# What a nanobody needs to bind a phage head-tail adapter protein

The target is a phage head-tail adapter protein from Cupriavidus.

Target sequence: MGFDPAVFWSAFRSAGMLTTASWSGGPDFDVGFEEPETLMVEGALHVAERTIEYQTQDAPTLRRDDVVTIDGKRYRLSQTPQKQGDGFFSRAVLETAP

Starting nanobody sequence: QVQLVESGGGLVQAGGSLRLSCAASGRIYSRKIMGWFRQAPGKERDIVAAIFLESDVSYYADSVKGRFTISRDNAKNTVYLQMNSLKPEDTAVYYCNAGNTVFFISRTNESWGQGTQVTVSS

The two are predicted to dock like this:
């Protein structure tokens, strides 16, 4: 049995959950982009981080302090991207940039 | 908070079928993906199938493609796993969960329910 992360990523694309990020370090690449969200809380407040998830091979040199543009808005990576599982996917936390 | 409760497991002969249910209590509308995982004794928990709630796009692990179907019932806030042509290697505790990102498959920071046991005899 094998989990196929490329097929799973294709399912994200088919589901309309990917958008394009651009940056000066290489070609544009697809990301799963999550905006900060007011969480629905039954008694507790939680604010989700702004993040991108992407195939590591699509931006292998993306690092802390790089700036990406998504939907015309600029964001800076606030920390080193974190690889997940065997490293096929990476996740980065973003903050707004001037 | 959202509670997810699995049901529908049981003992079945090889070649048989079962339908698992994942019922949500409370509101789940901030979640974009729901899916099924399974864990046999001494093994890691693996993803089996997922459904993307806004688009109804489905994903299946290779080992279950063509045999299992994930679906949902909007009226009951429930996701199903129809399991056909069951094999002994499908024996496991099956869990459902929900998430928003590719990290859904790792599920490191969410709690799991008790699951529902599926046992396939030869």
């Amino acid at each position: 049995m094998g989990f196929d992360p490329a097929v799973f990523w294709s399912a994200f694309r088919s589901a309309g959950m990917l958008t394009t990020a651009s940056w000066s370090g290489g070609p544009d690449f697809d990301v799963g982009f999550e905006e900060p969200e007011t969480l629905m809380v039954e008694g507790a407040l939680h604010v989700a981080e702004r993040t991108i998830e992407y195939q590591t091979q699509d931006a292998p040199t993306l690092r802390r302090d790089d700036v990406v543009t998504i939907d015309g808005k600029r964001y800076r990576l606030s920390q080193t991207p974190q690889k997940q599982g065997d490293g096929f996917f990476s996740r980065a936390v973003l903050e707004t940039a001037p | 908070q959202v509670q997810l409760v699995e049901s529908g497991g049981g003992l079945v002969q090889a070649g048989g079928s079962l339908r698992l249910s994942c019922a949500a209590s409370g509101r789940i509308y901030s979640r974009k993906i729901m899916g099924w995982f399974r864990q046999a004794p001494g093994k890691e928990r693996d993803i089996v199938a997922a459904i993307f709630l806004e688009s109804d796009v489905s994903y299946y692990a290779d080992s279950v493609k063509g045999r299992f179907t994930i679906s949902r019932d909007n009226a009951k806030n429930t996701v199903y796993l129809q399991m056909n042509s069951l094999k002994p290697e499908d024996t496991a505790v099956y869990y459902c969960n929900a998430g928003n990102t590719v990290f859904f498959i790792s599920r490191t920071n969410e709690s799991w329910g008790q699951g529902t046991q599926v046992t396939v005899s030869s």

Every structure and every binding outcome below is computed, not measured, and any of them could be wrong.

## 1. S106Y

What happens when Ser106, in the CDR3 loop of the starting nanobody, becomes tyrosine?

Result: The mutant is predicted to bind better than the parent, so Tyr106 is carried forward. Ser106 makes no lasting contact with the target. Tyr106 lies against the target's Gly85 and Phe89 and hydrogen-bonds to its Asp86. The likely reason is that a small side chain gives way to a large aromatic one with a polar group, which can use both the greasy and the polar parts of this surface.

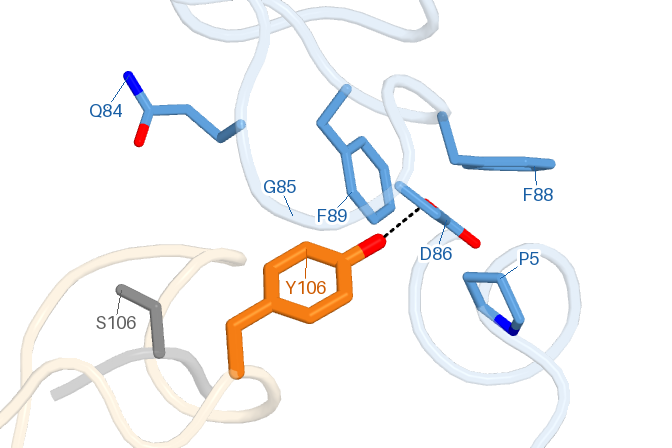
S106Y close-up, with the old side chain in gray, the new one in orange and target residues, including Gly85, Asp86 and Phe89, in blue. Each close-up shows one of several predicted models, with close polar atoms joined by dashes; only those that persist from model to model count as bonds in the text.

## 2. S58T

Ser58 sits in CDR2. Does threonine, one methyl group larger, change anything there?

Result: Hardly; the mutant is predicted to bind about as well as the parent, which stays as it is. Ser58 has no steady partner on the target, and Thr58 only grazes the target's Ala11. Such a small change at the margin of the interface probably has little to act on.

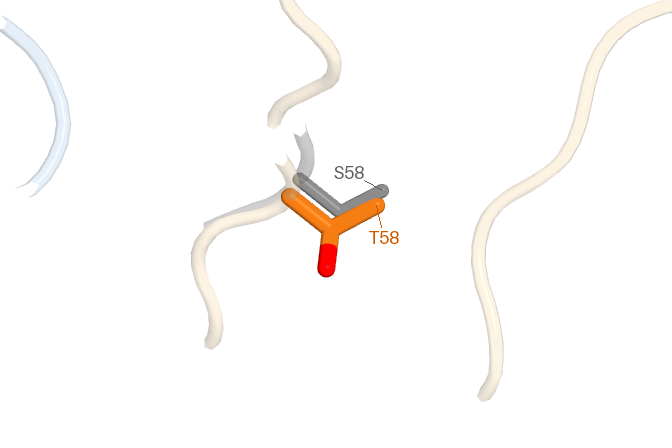
S58T close-up, with no target residue near enough to be drawn.

## 3. F52Y

Phe52, also in CDR2, becomes tyrosine. The ring stays and a hydroxyl is added. How does the mutant compare?

Result: It is predicted to bind worse, and Phe52 is kept. In the parent, Phe52 nestles among the target's Phe8, Ala11, Phe12, Ala15 and Met17, a thoroughly nonpolar group. The mutant's placement is too uncertain to read new contacts from. A plausible reason is that the added hydroxyl is poorly suited to such greasy surroundings.

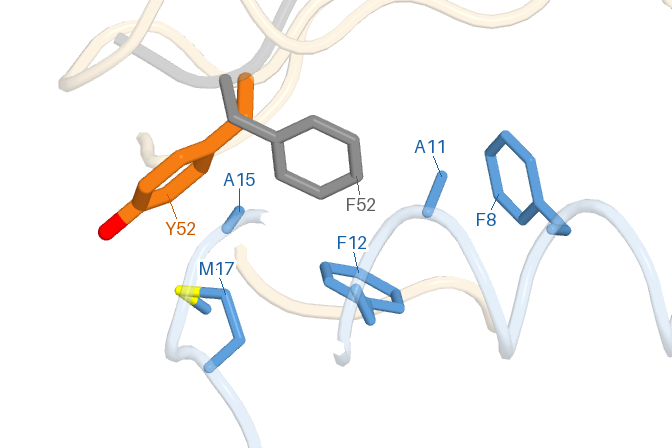
F52Y close-up, with target residues Phe8, Ala11, Phe12, Ala15 and Met17.

## 4. V102R

What if Val102, in CDR3, is exchanged for arginine, which is long and positively charged?

Result: The mutant is predicted to bind much worse, and the parent keeps Val102. That valine packs against the target's Trp9, Phe12 and Phe89. No trustworthy arrangement emerges for Arg102, so its own contacts remain unknown. The loss probably reflects a charged side chain replacing a nonpolar one beside three aromatic residues.

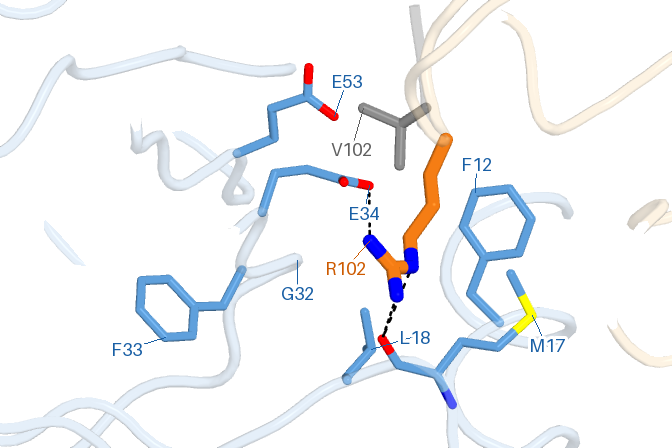
V102R close-up, with target residues including Phe12, Met17, Glu34 and Glu53.

## 5. F52I and S55Y

Two CDR2 changes come together here: Phe52 becomes isoleucine and Ser55 becomes tyrosine. Can a larger residue at 55 make up for a smaller one at 52?

Result: Not according to the prediction; the mutant binds worse in the model, and neither change is kept. Ile52 touches only the target's Ala11 and Phe12, losing Phe8, Ala15 and Met17. Tyr55 still packs on Ala15, as Ser55 does, and adds a hydrogen bond to that residue's backbone. Meanwhile the binder's Val57 lets go of Ser14 and Ala15. The reduced nonpolar contact may outweigh the gains, but the pair cannot show which change does the harm.

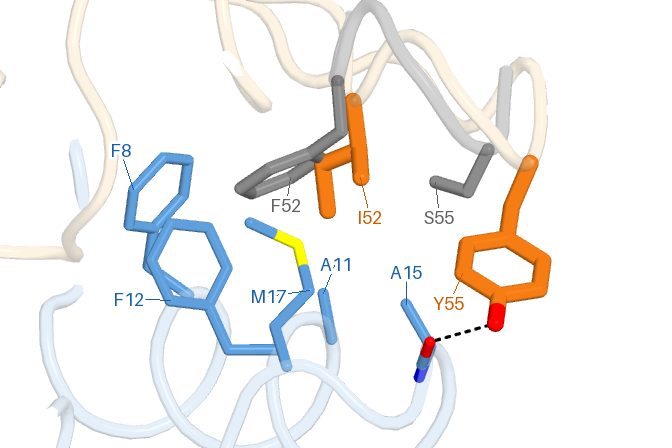
F52I and S55Y close-up, with target residues Phe8, Ala11, Phe12, Ala15 and Met17.

## 6. T101F

Thr101 is in CDR3. Would a large aromatic phenylalanine serve better?

Result: The mutant is predicted to bind worse, so Thr101 remains in the parent. Thr101 rests on the target's Glu53, whereas Phe101 turns to Phe12, Met17 and Gly32. The whole binder shifts in the model: Phe52 loses Phe8, Ser55 loses Ala15 and Val57 loses Ser14. The new side chain finds nonpolar partners, but its bulk may disturb contacts made elsewhere.

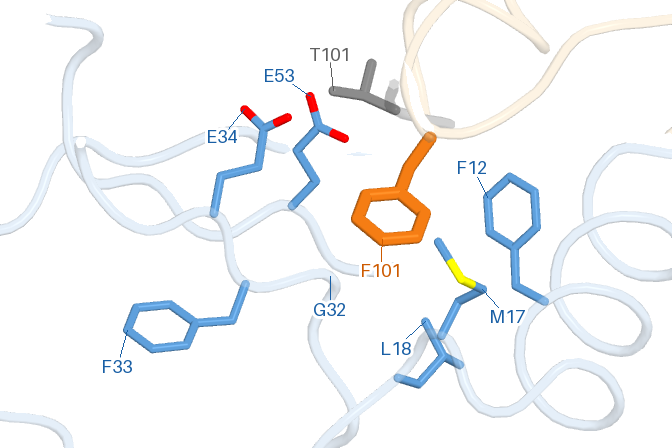
T101F close-up, with target residues including Phe12, Met17, Gly32 and Glu53.

## 7. F103Q and F104L

Two neighbouring CDR3 phenylalanines change at once, Phe103 to glutamine and Phe104 to leucine. What follows?

Result: The mutant is predicted to bind better, and both changes join Tyr106 in the new parent. Phe103 packs on the target's Glu53, Gln84, Phe89 and Arg91; Gln103 instead hydrogen-bonds to Glu53 and Gln84. Residue 104 has no steady contact before or after. A polar side chain may suit the polar neighbours at 103 better than a greasy ring, though the two changes are never separated.

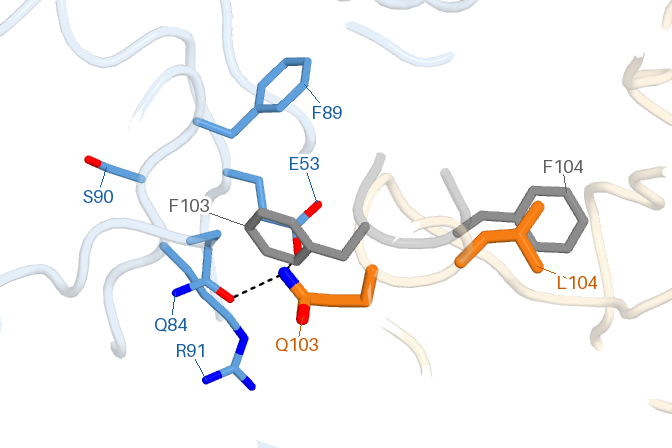
F103Q and F104L close-up, with target residues Glu53, Gln84, Phe89, Ser90 and Arg91.

## 8. I33R and Y59N

Ile33 in CDR1 becomes arginine while Tyr59 in CDR2 becomes asparagine. Does the interface tolerate more polar side chains here?

Result: The mutant is predicted to bind much worse, and the parent is unchanged. In it, Ile33 packs on the target's Phe12 and Met17, while Tyr59 packs on Phe3, Val7 and Phe8 and hydrogen-bonds to the backbone of Asp4. The model gives no dependable position for either replacement. Both put a more polar group where nonpolar contact dominates, a likely cause, but their shares in the loss are unknown.

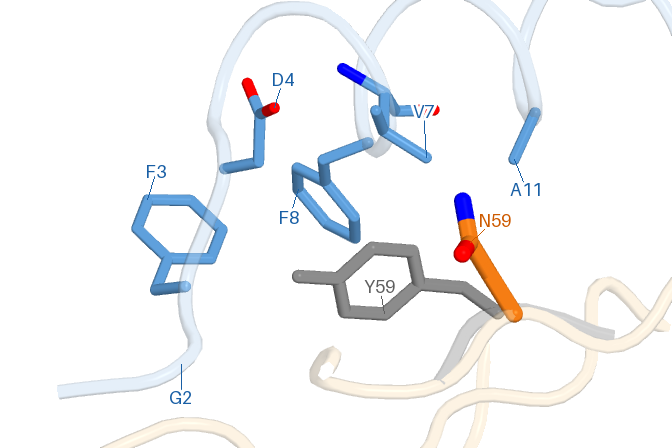
Y59N close-up, the mutant laid onto the earlier design's pose, with target residues including Phe3, Asp4, Val7 and Phe8.

## 9. S55Q and Y106W

Ser55 in CDR2 becomes glutamine, and Tyr106 in CDR3 becomes tryptophan. Is a still larger aromatic residue at 106 an advantage?

Result: There is no sign of one; the mutant is predicted to bind much worse and is set aside. In the parent, Ser55 packs on the target's Ala15 and Tyr106 on Gln84 and Gly85. The mutant's pose is too unsure to interpret. Both new side chains are bulkier and may fit poorly, but either change could be responsible.

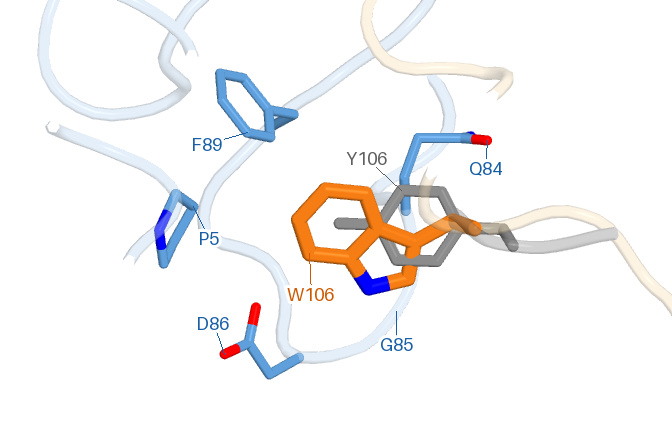
Y106W close-up, with target residues including Gln84, Gly85, Asp86 and Phe89.

## 10. Y106Q

Now Tyr106 alone changes, to glutamine. How much rests on the aromatic ring?

Result: A good deal, it seems: the mutant is predicted to bind much worse, and Tyr106 stays. Gln106 gives up the target's Gln84 and Gly85 for Phe89, and the binder moves. Contacts from Lys32 to Met17, Ile33 to Phe12 and Ile47 to Phe3 disappear, while Tyr59 gains Ala11 and Phe12 and Asn100 hydrogen-bonds to Glu53. Glutamine is polar but lacks the ring, which probably helps to hold the parent's pose.

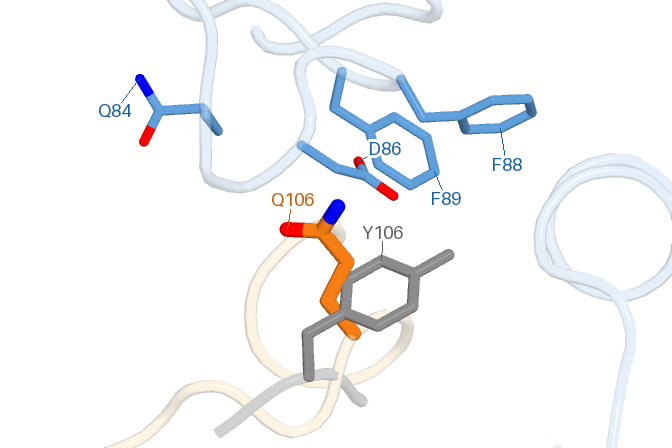
Y106Q close-up, the old binder laid onto the new pose, with target residues Gln84, Asp86, Phe88 and Phe89.

## 11. F52L and Y106S

Phe52 becomes leucine, and Tyr106 returns to the serine of the starting nanobody. What does the pair do?

Result: The mutant is predicted to bind much worse, and the parent keeps both aromatic residues. Phe52 here packs on the target's Ala11, Phe12, Ala15 and Met17, and Tyr106 on Gln84 and Gly85. No new contacts can be read with any confidence. Both changes remove an aromatic ring, a reasonable explanation for the loss, but the effects cannot be divided between them.

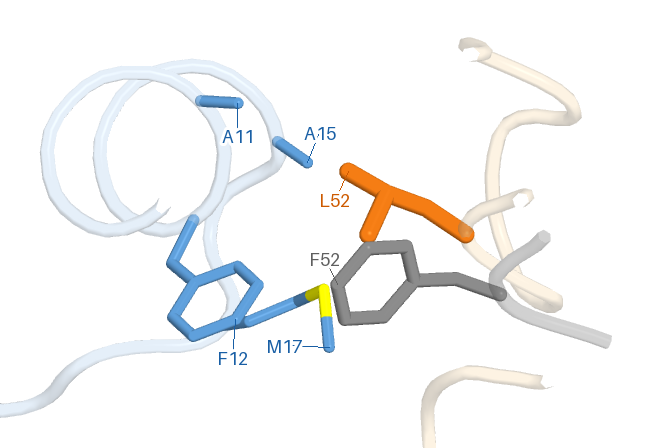
F52L close-up, with target residues Ala11, Phe12, Ala15 and Met17.

## 12. I33V and I105A

Both changes trim a nonpolar side chain: Ile33 in CDR1 to valine, and Ile105 in CDR3 to alanine. Can the interface spare the bulk?

Result: Apparently not; the mutant is predicted to bind much worse, and both isoleucines remain. In the parent, Ile33 packs on the target's Phe12 and Met17, and Ile105 on Phe3 and Phe8. The mutant's own arrangement is unclear. Less nonpolar surface facing these residues is the probable reason, and I105A removes more of it, but the test does not isolate either change.

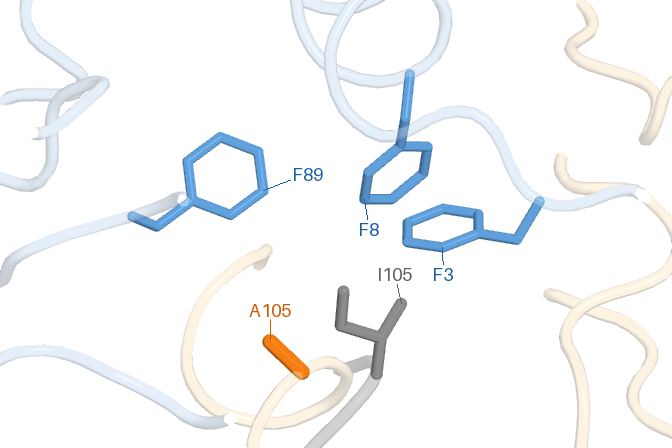
I105A close-up, the mutant laid onto the earlier design's pose, with target residues Phe3, Phe8 and Phe89.

## 13. F52Y

The tyrosine change at Phe52 returns, this time in a parent that carries Gln103, Leu104 and Tyr106. Does the new background alter the answer?

Result: The direction is the same and the drop is larger: the mutant is predicted to bind much worse, so Phe52 stays. It packs on the target's Ala11, Phe12, Ala15 and Met17, and once more the model cannot place the mutant reliably. A polar hydroxyl among nonpolar neighbours remains the likeliest objection.

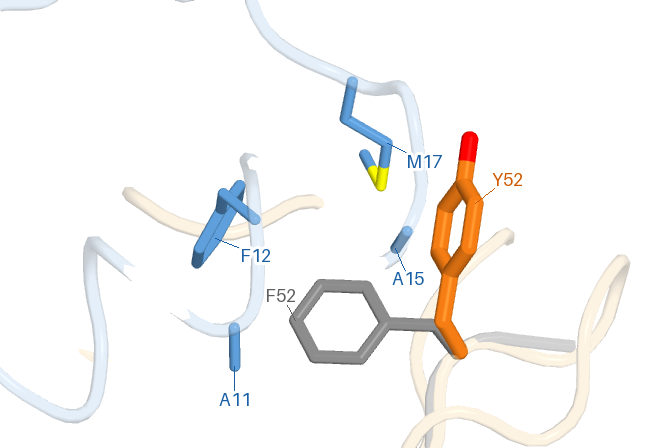
F52Y close-up, the mutant laid onto the earlier design's pose, with target residues Ala11, Phe12, Ala15 and Met17.

## 14. T101G and E110K

In CDR3, Thr101 loses its side chain to become glycine, and Glu110 becomes lysine, reversing its charge. What is the combined effect?

Result: The mutant is predicted to bind better, and both changes pass into the new parent. The contacts do not explain why. Thr101 packs on the target's Glu34 and Glu53 and hydrogen-bonds to Glu53, while Gly101 only brushes Phe12 and Glu53. Lys32 loses its salt bridge with Glu34. Gln103 trades its side-chain hydrogen bond to Glu53 for one from its backbone, and now packs on Arg91. Residue 110 has no steady contact either way, and the credit cannot be assigned.

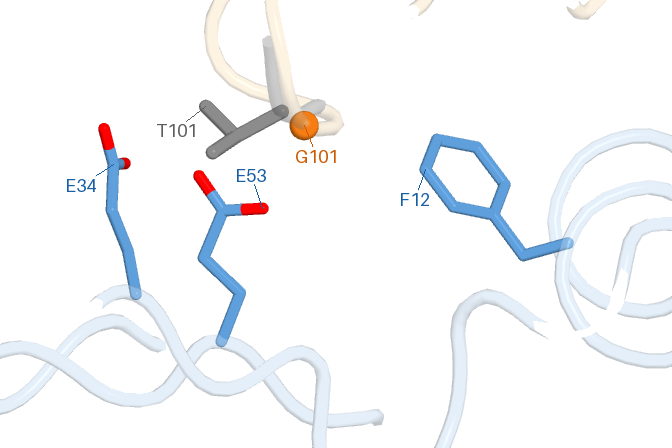
T101G close-up, with target residues Phe12, Glu34 and Glu53.

## 15. V102I and I105L

Two nonpolar CDR3 residues are swapped for similar ones, Val102 for isoleucine and Ile105 for leucine. Does the exact shape matter?

Result: Little, by this prediction: the mutant binds about as well as the parent, which is retained. Ile102 keeps every contact of Val102, with the target's Phe8, Trp9, Phe12, Glu53 and Phe89, including the backbone hydrogen bond to Glu53. Leu105 still packs on Phe3 and Phe8. Only Tyr59's hydrogen bond to the backbone of Asp4 is lost. Similar size and greasiness probably account for the near tie.

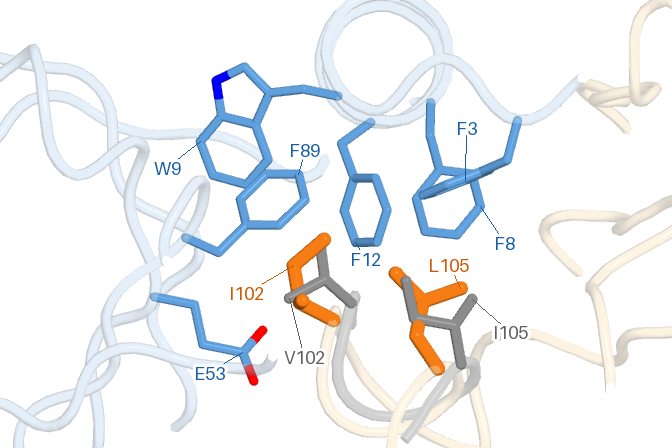
V102I and I105L close-up, with target residues Phe3, Phe8, Trp9, Phe12, Glu53 and Phe89.

## 16. S55Y and G101S

Ser55 in CDR2 becomes tyrosine, and Gly101 in CDR3 becomes serine. How does this mutant fare?

Result: It is predicted to bind much worse, and the parent keeps Ser55 and Gly101. The directly changed residues give little clue: Tyr55 still packs on the target's Ala15, and Ser101 touches Phe12 and Glu53 as lightly as Gly101 does. Nearby, Val102 loses Phe8, and Gln103 loses Arg91 and swaps its backbone hydrogen bond to Glu53 for a side-chain one. These shifts hardly seem enough to explain so large a drop, and neither change can be singled out.

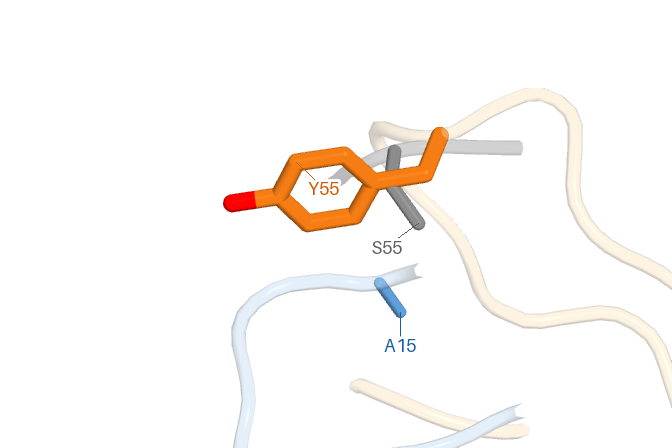
S55Y close-up, with target residue Ala15.

## The best design

The best design is the parent from mutant 14, which carries S106Y, F103Q, F104L, T101G and E110K. It is predicted to bind much better than the starting nanobody, through an interface modelled with moderate confidence.

Best nanobody sequence: QVQLVESGGGLVQAGGSLRLSCAASGRIYSRKIMGWFRQAPGKERDIVAAIFLESDVSYYADSVKGRFTISRDNAKNTVYLQMNSLKPEDTAVYYCNAGNGVQLIYRTNKSWGQGTQVTVSS

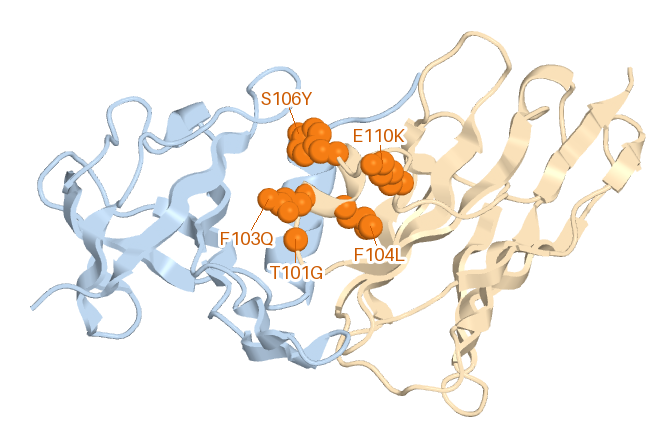
The whole final complex, with the target in pale blue, the binder in pale orange and the side chains that differ from the start as orange spheres.

## What this target wants from a binder

The predictions favor a nonpolar core facing the target's Phe3, Phe8, Phe12, Ala15 and Met17. Phe52 is its clearest requirement: tyrosine alone loses in two backgrounds, and isoleucine and leucine appear only in losing pairs. Position 102 wants a medium-sized nonpolar side chain. Arginine alone is much worse, while isoleucine holds level alongside leucine at 105. Ile33, Tyr59 and Ile105 also look worth keeping, though the evidence against their replacements comes from paired changes.

At the edge near Gln84 and Gly85, the predictions favor tyrosine at 106. Serine there is weaker in the starting nanobody, and glutamine alone is much worse; tryptophan fails only in company with S55Q. At 103, beside Glu53 and Arg91, polar glutamine looks promising, but it arrives together with F104L.

Position 101 appears to favor something small over phenylalanine. Glycine succeeds alongside E110K, and serine fails alongside S55Y, so the preference is not settled. Ser55 is best left alone for now, since every mutant that enlarges it loses, always with a second change. What to avoid, then, is charge or added polarity in the nonpolar core, lost bulk there, and the loss of the tyrosine ring at 106.